Designing a minibinder against a Hymenobacteraceae DUF7674 protein

An arginine, positively charged amid a cluster of leucines, is the most distinctive residue of this site on a DUF7674 domain-containing protein from Hymenobacteraceae. The binder is a helical miniprotein of 93 residues.

Target sequence: MIQHHEISKELSQEFPDLAPEISLEENKRNLHRQLACFASYTNRFIDAVNLDGARRCFREANKLLQEGDQQVRHALQVSYLYALHLYNGDNSLQWRLLMGPALVRCSQQMTHNMLP

Starting binder: DAWGYKDTEEEKRQMAAAARSLERRARPVLEAIAERAVATGASIQEQVRAFLRFARRVRRKLRRQGATPAVVQAAMRLLEDMFINILREFERQ

This is the structural model for those sequences.
């Protein structure tokens, strides 16, 4: 199980080029800020329509969902998934198919009403 | 207009009924798209293309019926959610 205080280390190991941002003093001990950094990192691939980069990010997000503690899973929902640029443009189905069923279910739990 | 344009509860009921009606009509089409995708081993891009072809037809129909942009957007999201769930069911089998 990945503890919430281990997220900076986990993300830095998986994405070395993200490590400097996560290691900043304002982010270093704040789980939600760390996952917001990861969302911003993921969004660079989404905005560039970089499928391989986004796939790597979603693979790690799935790992955090499956292996993270309760605080990690909650922060993943409210600070990572909520911040993704899934619906900018017409590619949302592509991104959601890449995310896989577990992440999509987690994202859907924030929006319980399918119509406005 | 004082005659009922301010009845938020009635508007919510009408929207829910419209959503259920769209769901019923769209499900067999989305199931057919998903079934074919699994049977042919369609790539993600092929699945997206097939979905969008259907979704654009629904969008055009809704616009001809006078649906607002917000209603159209909600309907497109509903179709996308349905397609993802249907694909998941087919892939588990």
């Amino acid at each position: 199980m990945i503890q919430h205080h281990e997220i900076s280390k986990e993300l830095s190991q998986e994405f070395p080029d993200l490590a400097p941002e996560i290691s900043l003093e304002e982010n270093k001990r704040n789980l939600h800020r760390q996952l917001a950094c990861f969302a911003s990192y993921t969004n660079r691939f989404i905005d560039a329509v970089n499928l391989d980069g986004a796939r790597r990010c979603f693979r790690e997000a799935n790992k955090l969902l499956q292996e993270g503690d309760q605080q990690v899973r909650h922060a993943l929902q409210v600070s990572y998934l909520y911040a993704l640029h899934l619906y900018n443009g017409d590619n949302s189905l592509q991104w959601r198919l890449l995310m896989g069923p577990a992440l999509v279910r987690c994202s859907q739990q924030m929006t319980h009403n399918m119509l406005p | 207009d004082a005659w009922g344009y301010k009845d938020t509860e009635e508007e919510k009921r009408q929207m829910a009924a419209a959503a259920r009606s769209l769901e019923r009509r769209a499900r067999p089409v989305l199931e057919a798209i998903a079934e074919r995708a699994v049977a042919t081993g369609a790539s993600i891009q092929e699945q997206v293309r097939a979905f969008l072809r259907f979704a654009r037809r629904v969008r055009r129909k809704l616009r001809r019926q006078g649906a607002t942009p917000a209603v159209v957007q909600a309907a497109m999201r509903l179709l996308e959610d349905m397609f993802i769930n249907i694909l998941r069911e087919f892939e588990r089998q």

All structures and effects here are computed, with each verdict coming from a prediction and none from an experiment. Each step edits the best binder so far, the incumbent, and is compared with it.

Step 1 is F51I, in binder helix 2, where the phenylalanine rests against target L93. The modelled interface deteriorates sharply, and the variant cannot be placed reliably. A shorter, branched isoleucine probably fails to fill the space the ring occupies.

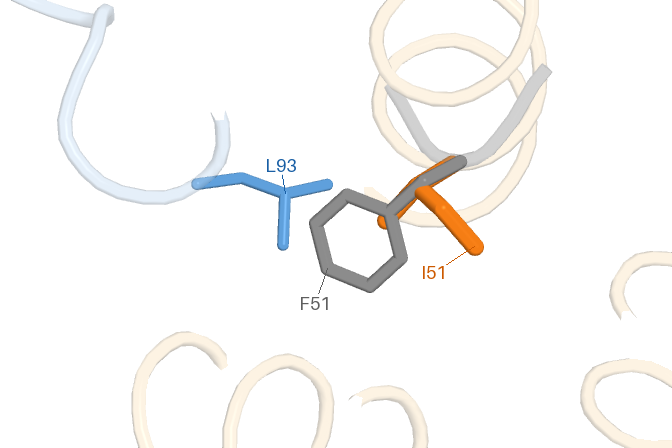
F51I overlaid on the earlier pose near target L93, with the old side chain gray, the new one orange and target residues blue. Dashes in these pictures mark polar contacts in a single prediction; some don't hold up in repeat predictions, and the text doesn't count them.

Step 2, D81S, replaces a helix 3 aspartate that forms a salt bridge with target R96. This is predicted to destabilize the complex greatly, leaving its geometry uncertain. Serine is polar but neutral, so the lost charge pairing is the likely cost.

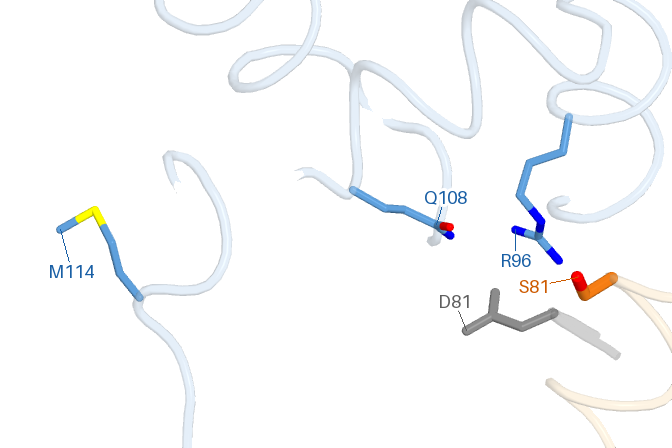
D81S with target R96, Q108 and M114.

In step 3, I44E changes a helix 2 residue lying against target L97 and L98. The modelled interface deteriorates. No trustworthy arrangement emerges, but a carboxylate would presumably pay to shed its water beside two leucines.

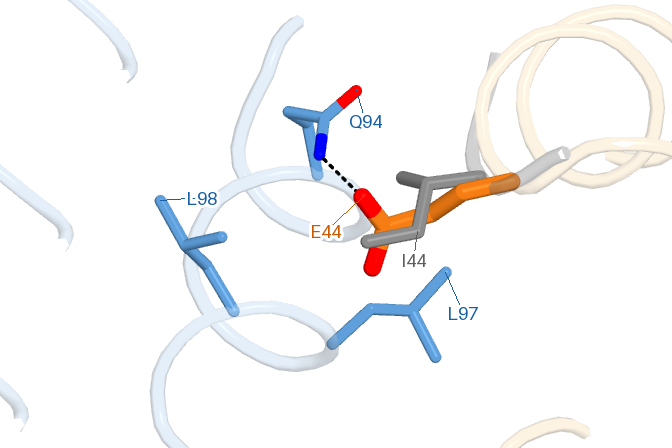
I44E with target Q94, L97 and L98.

Step 4 is E80D in helix 3. The glutamate touches target S92, L93 and R96, with a hydrogen bond to the serine and a salt bridge to the arginine. A large destabilization is predicted, with no dependable docking. Aspartate keeps the charge but is one methylene shorter, which suggests that reach matters.

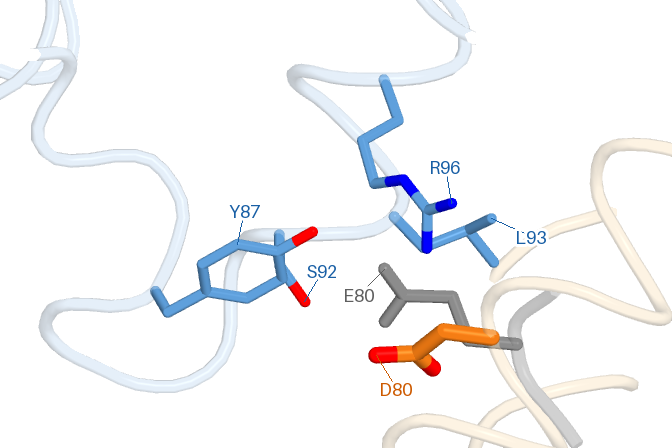
E80D overlaid on the earlier pose, with target Y87, S92, L93 and R96.

Step 5 combines F51L/I84W. Both original residues contact target L93, and I84, in helix 3, also meets target R96. The modelled interface deteriorates badly, and the binder's placement is unresolved. Leucine may underfill one spot while tryptophan crowds the other, but their effects cannot be separated.

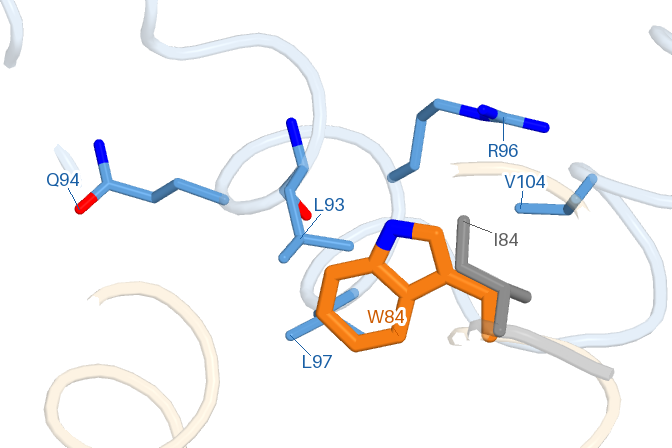
I84W overlaid on the earlier pose, with target L93, Q94, R96, L97 and V104.

Step 6 applies A19R/R77L to the starting design, still the incumbent. A19 in helix 1 grazes target L115, while R77 in helix 3 leans on target Y87 and sits near the like charge of target R96. The pair is predicted to stabilize the complex greatly and becomes the incumbent.

L77 keeps the tyrosine contact, and R19 only brushes target H112. The binder shifts, so that its E80 gains a hydrogen bond to the backbone of target L93, and its D81 meets target Q108 and hydrogen bonds to target T111. Relief of repulsion between the arginines is a plausible reason, though neither edit is tested alone.

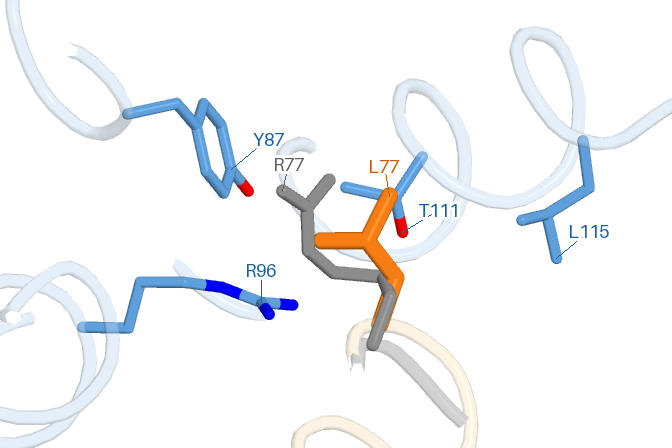
R77L with target Y87, R96, T111 and L115.

Step 7, M15L, alters a helix 1 methionine with no consistent target contact. The modelled interface holds level, and the incumbent stays. Leucine reaches target P116, apparently to little benefit.

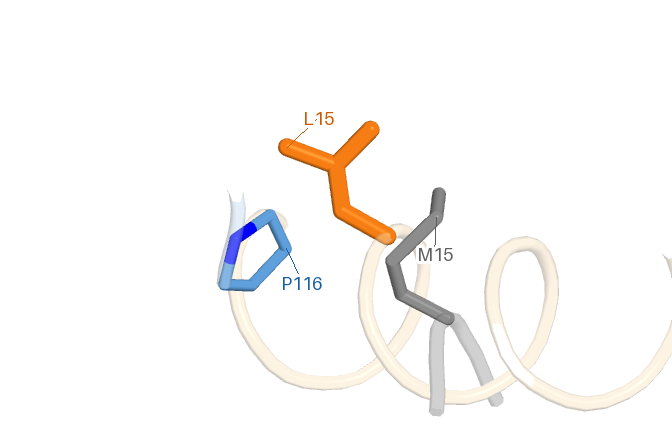
M15L with target P116.

Step 8 is D81L, at an aspartate that now engages target R96, Q108 and T111. The prediction is a much less stable complex. Leucine settles against target V104 and the binder moves, bringing its F83 onto target L97 and its I84 onto target G100 and P101. Meanwhile binder E80 loses its hydrogen bonds to target S92 and L93. The extra nonpolar contact seems a poor trade for those bonds and the aspartate's salt bridge.

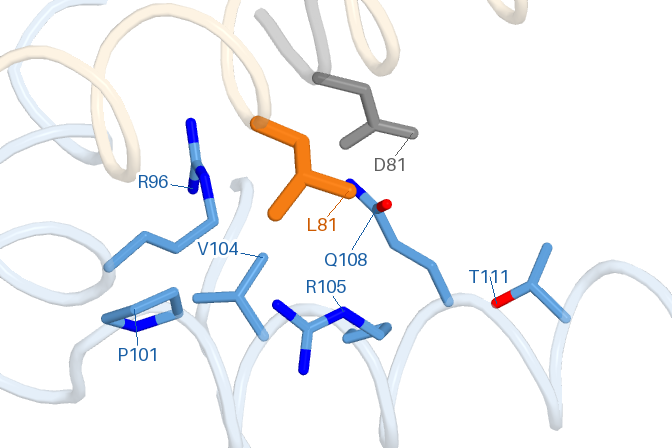
D81L with target R96, P101, V104, R105, Q108 and T111.

Step 9 pairs I44E/R88G. In the incumbent, I44 touches target L97, and R88 in helix 3 hydrogen bonds to the backbone of target M99. The modelled interface deteriorates severely, with no credible pose. I44E is already unfavorable alone in step 3, and glycine may add to the harm by removing a hydrogen bond and loosening the helix.

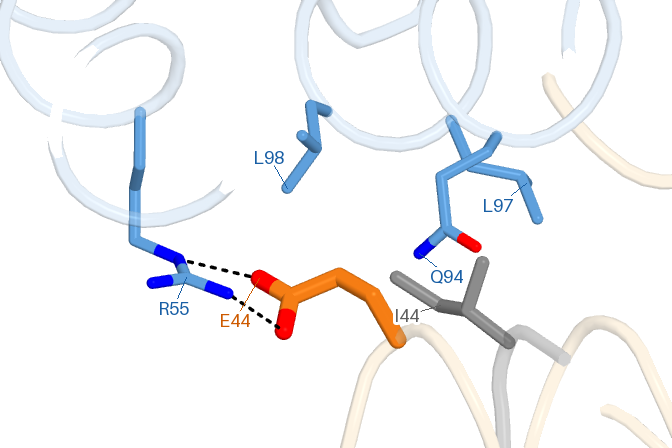
I44E with target R55, Q94, L97 and L98.

Step 10 makes Y5H, at a binder loop position with no lasting hold on the target. Predicted stability is essentially unchanged, and the edit is dropped. Histidine finds no steady partner either, which probably explains the indifference.

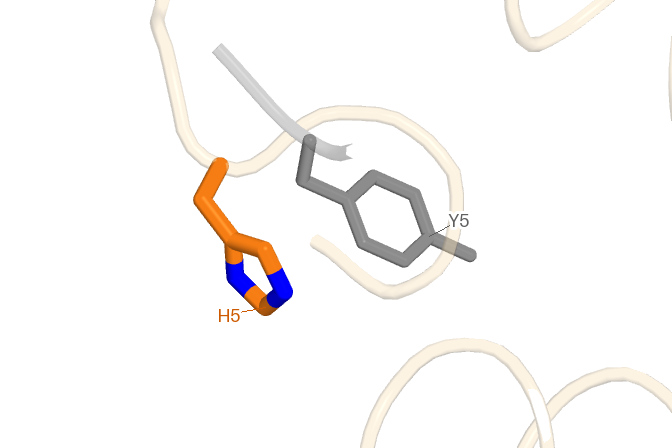
Y5H with the old binder overlaid on the new pose and no target residue near enough to draw.

Step 11, E80L, replaces the glutamate that bonds to target S92, the L93 backbone and R96. This is predicted to destabilize the complex heavily, and no reliable geometry results. Leucine can form neither the hydrogen bonds nor the salt bridge, so packing alone appears insufficient here.

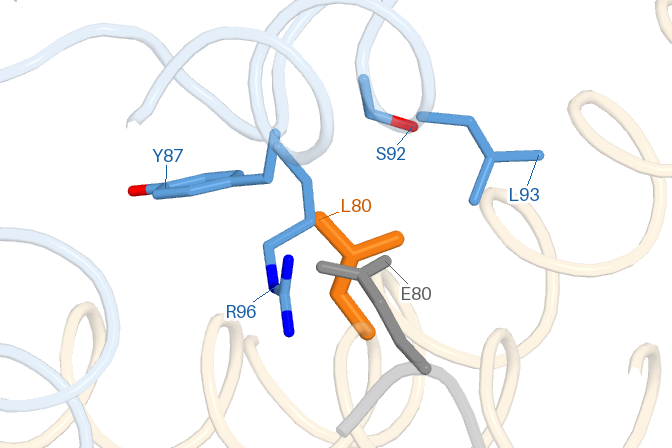
E80L with target Y87, S92, L93 and R96.

In step 12, R19M swaps out the arginine that skims target H112. The modelled interface is about as good as before, so R19 stays. Methionine lies against target P116. Since the arginine seems dispensable, R77L looks the likelier source of the gain in step 6.

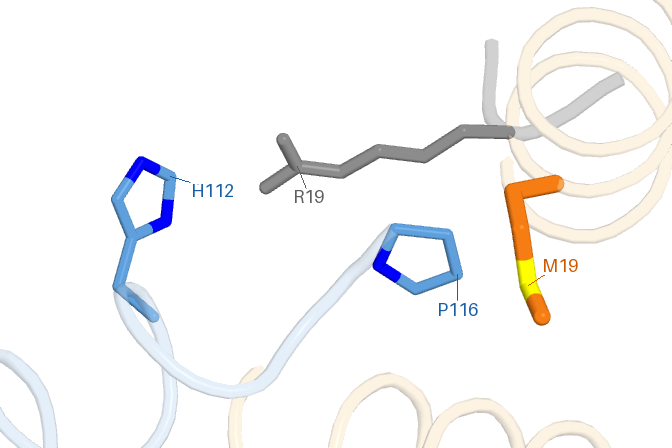
R19M with target H112 and P116.

Step 13 is D7W, at a binder loop aspartate with no regular target partner. The modelled interface improves, and this variant becomes the incumbent. Tryptophan rests on target P116, the last residue of that chain. Aromatic rings often stack well against proline, which may give the binder an additional foothold.

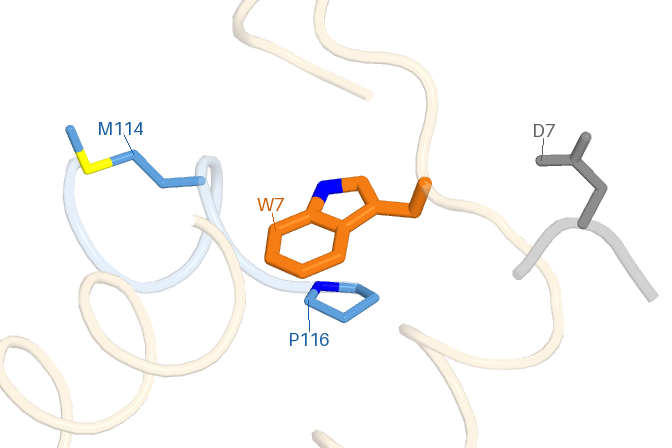
D7W with target M114 and P116, the old binder overlaid on the new pose.

Step 14 repeats M15L, now that the methionine touches target P116. The predicted complex is about equally stable, and M15 is retained. Leucine keeps the proline contact, and binder L78 picks up target L115. Either nonpolar side chain seems adequate at position 15.

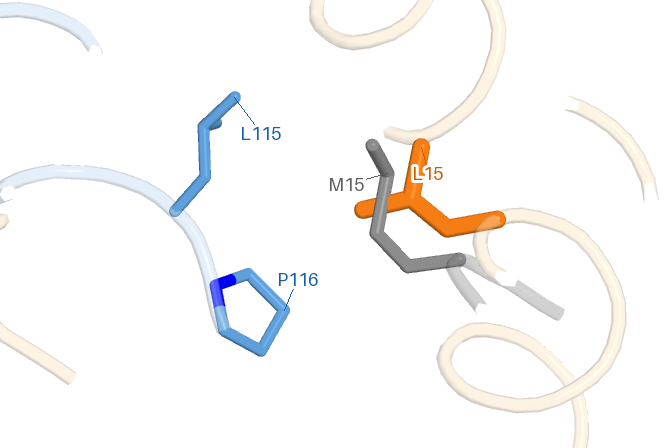
M15L with target L115 and P116.

Step 15 tries E80D on this incumbent, whose glutamate still holds target S92, L93 and R96. The edit is predicted to destabilize the complex. Aspartate keeps only the hydrogen bond to S92. Elsewhere, binder L77 gains contact with target T111 and binder I44 loses target Q94. As in step 4, the shorter side chain seems unable to span all three partners.

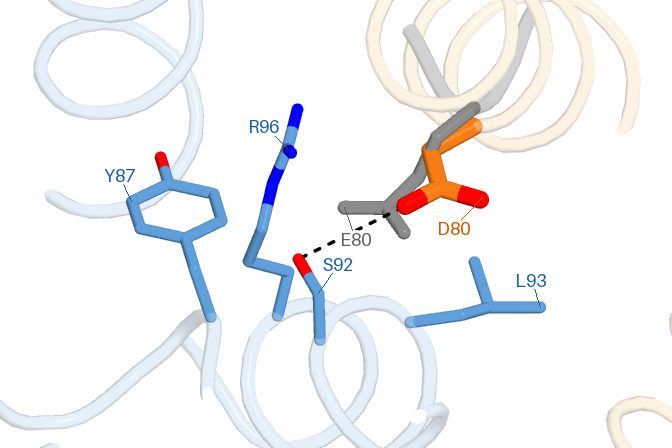
E80D with target Y87, S92, L93 and R96.

Step 16 is R19L/V48Q. Binder R19 has only glancing contact with target L115 and P116, while V48 in helix 2 sits against target L93 and Q94. The modelled interface deteriorates, and the incumbent stands.

L19 meets target P116. Q48 touches target N91 and Q94, hydrogen bonding to N91 and to the backbones of target D90 and Q94. Target D90 also gains packing from binder L52 and salt bridges from binder R56 and R59. However, position 48 leaves target L93, and binder D81 no longer rests on target Q108. The new polar bonds may not repay the lost packing and the cost of shedding water. Position 19's tolerance of methionine points toward V48Q, though that edit is not isolated.

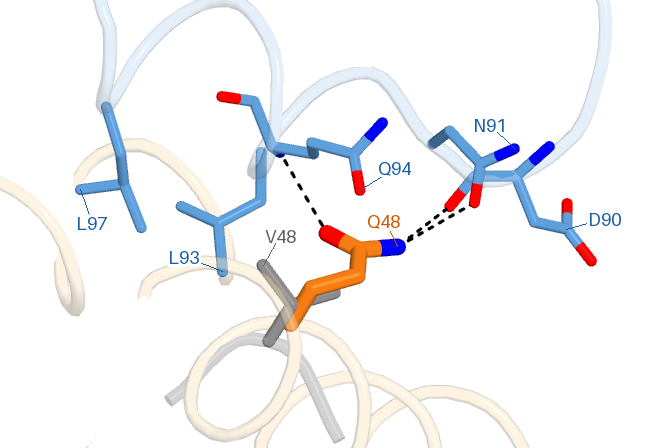
V48Q with target D90, N91, L93, Q94 and L97.

The best design in the series carries D7W/A19R/R77L. Its interface is modelled with confidence, and the complex is predicted to be far more stable than the starting one.

Final binder: DAWGYKWTEEEKRQMAAARRSLERRARPVLEAIAERAVATGASIQEQVRAFLRFARRVRRKLRRQGATPAVVQAAMLLLEDMFINILREFERQ

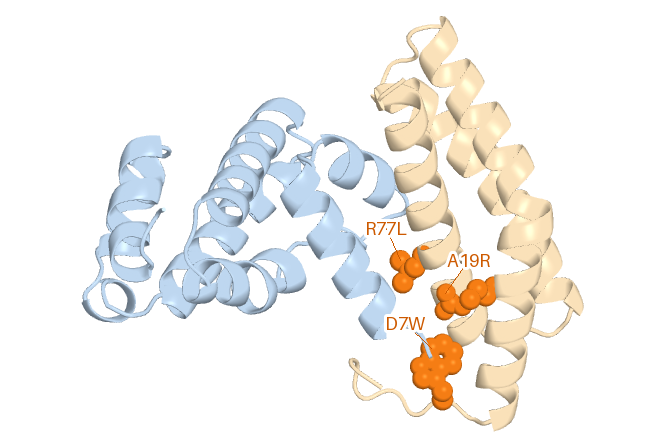
The whole final complex, target pale blue and binder pale orange, with side chains that differ from the start as orange spheres.

The predictions favor a binder that answers target R96 with two acids on helix 3: a glutamate at 80, long enough to also reach target S92 and the L93 backbone, and an aspartate at 81. Beside them, binder I44, V48, F51, F83, I84 and L87 cover the target's L93, L97 and L98 patch with nonpolar side chains, with phenylalanine preferred at 51. Of these, only 44 and 51 are tested singly. Leucine at 77 appears to suit target Y87, and tryptophan at 7 helps at target P116. Binder positions 5, 15 and 19 tolerate the single edits tried.

The predictions argue against shortening binder E80, neutralizing either acid, putting charge against the leucine patch and, probably, placing a positive side chain near target R96. Additional contacts are a poor guide when they come at the expense of these central ones.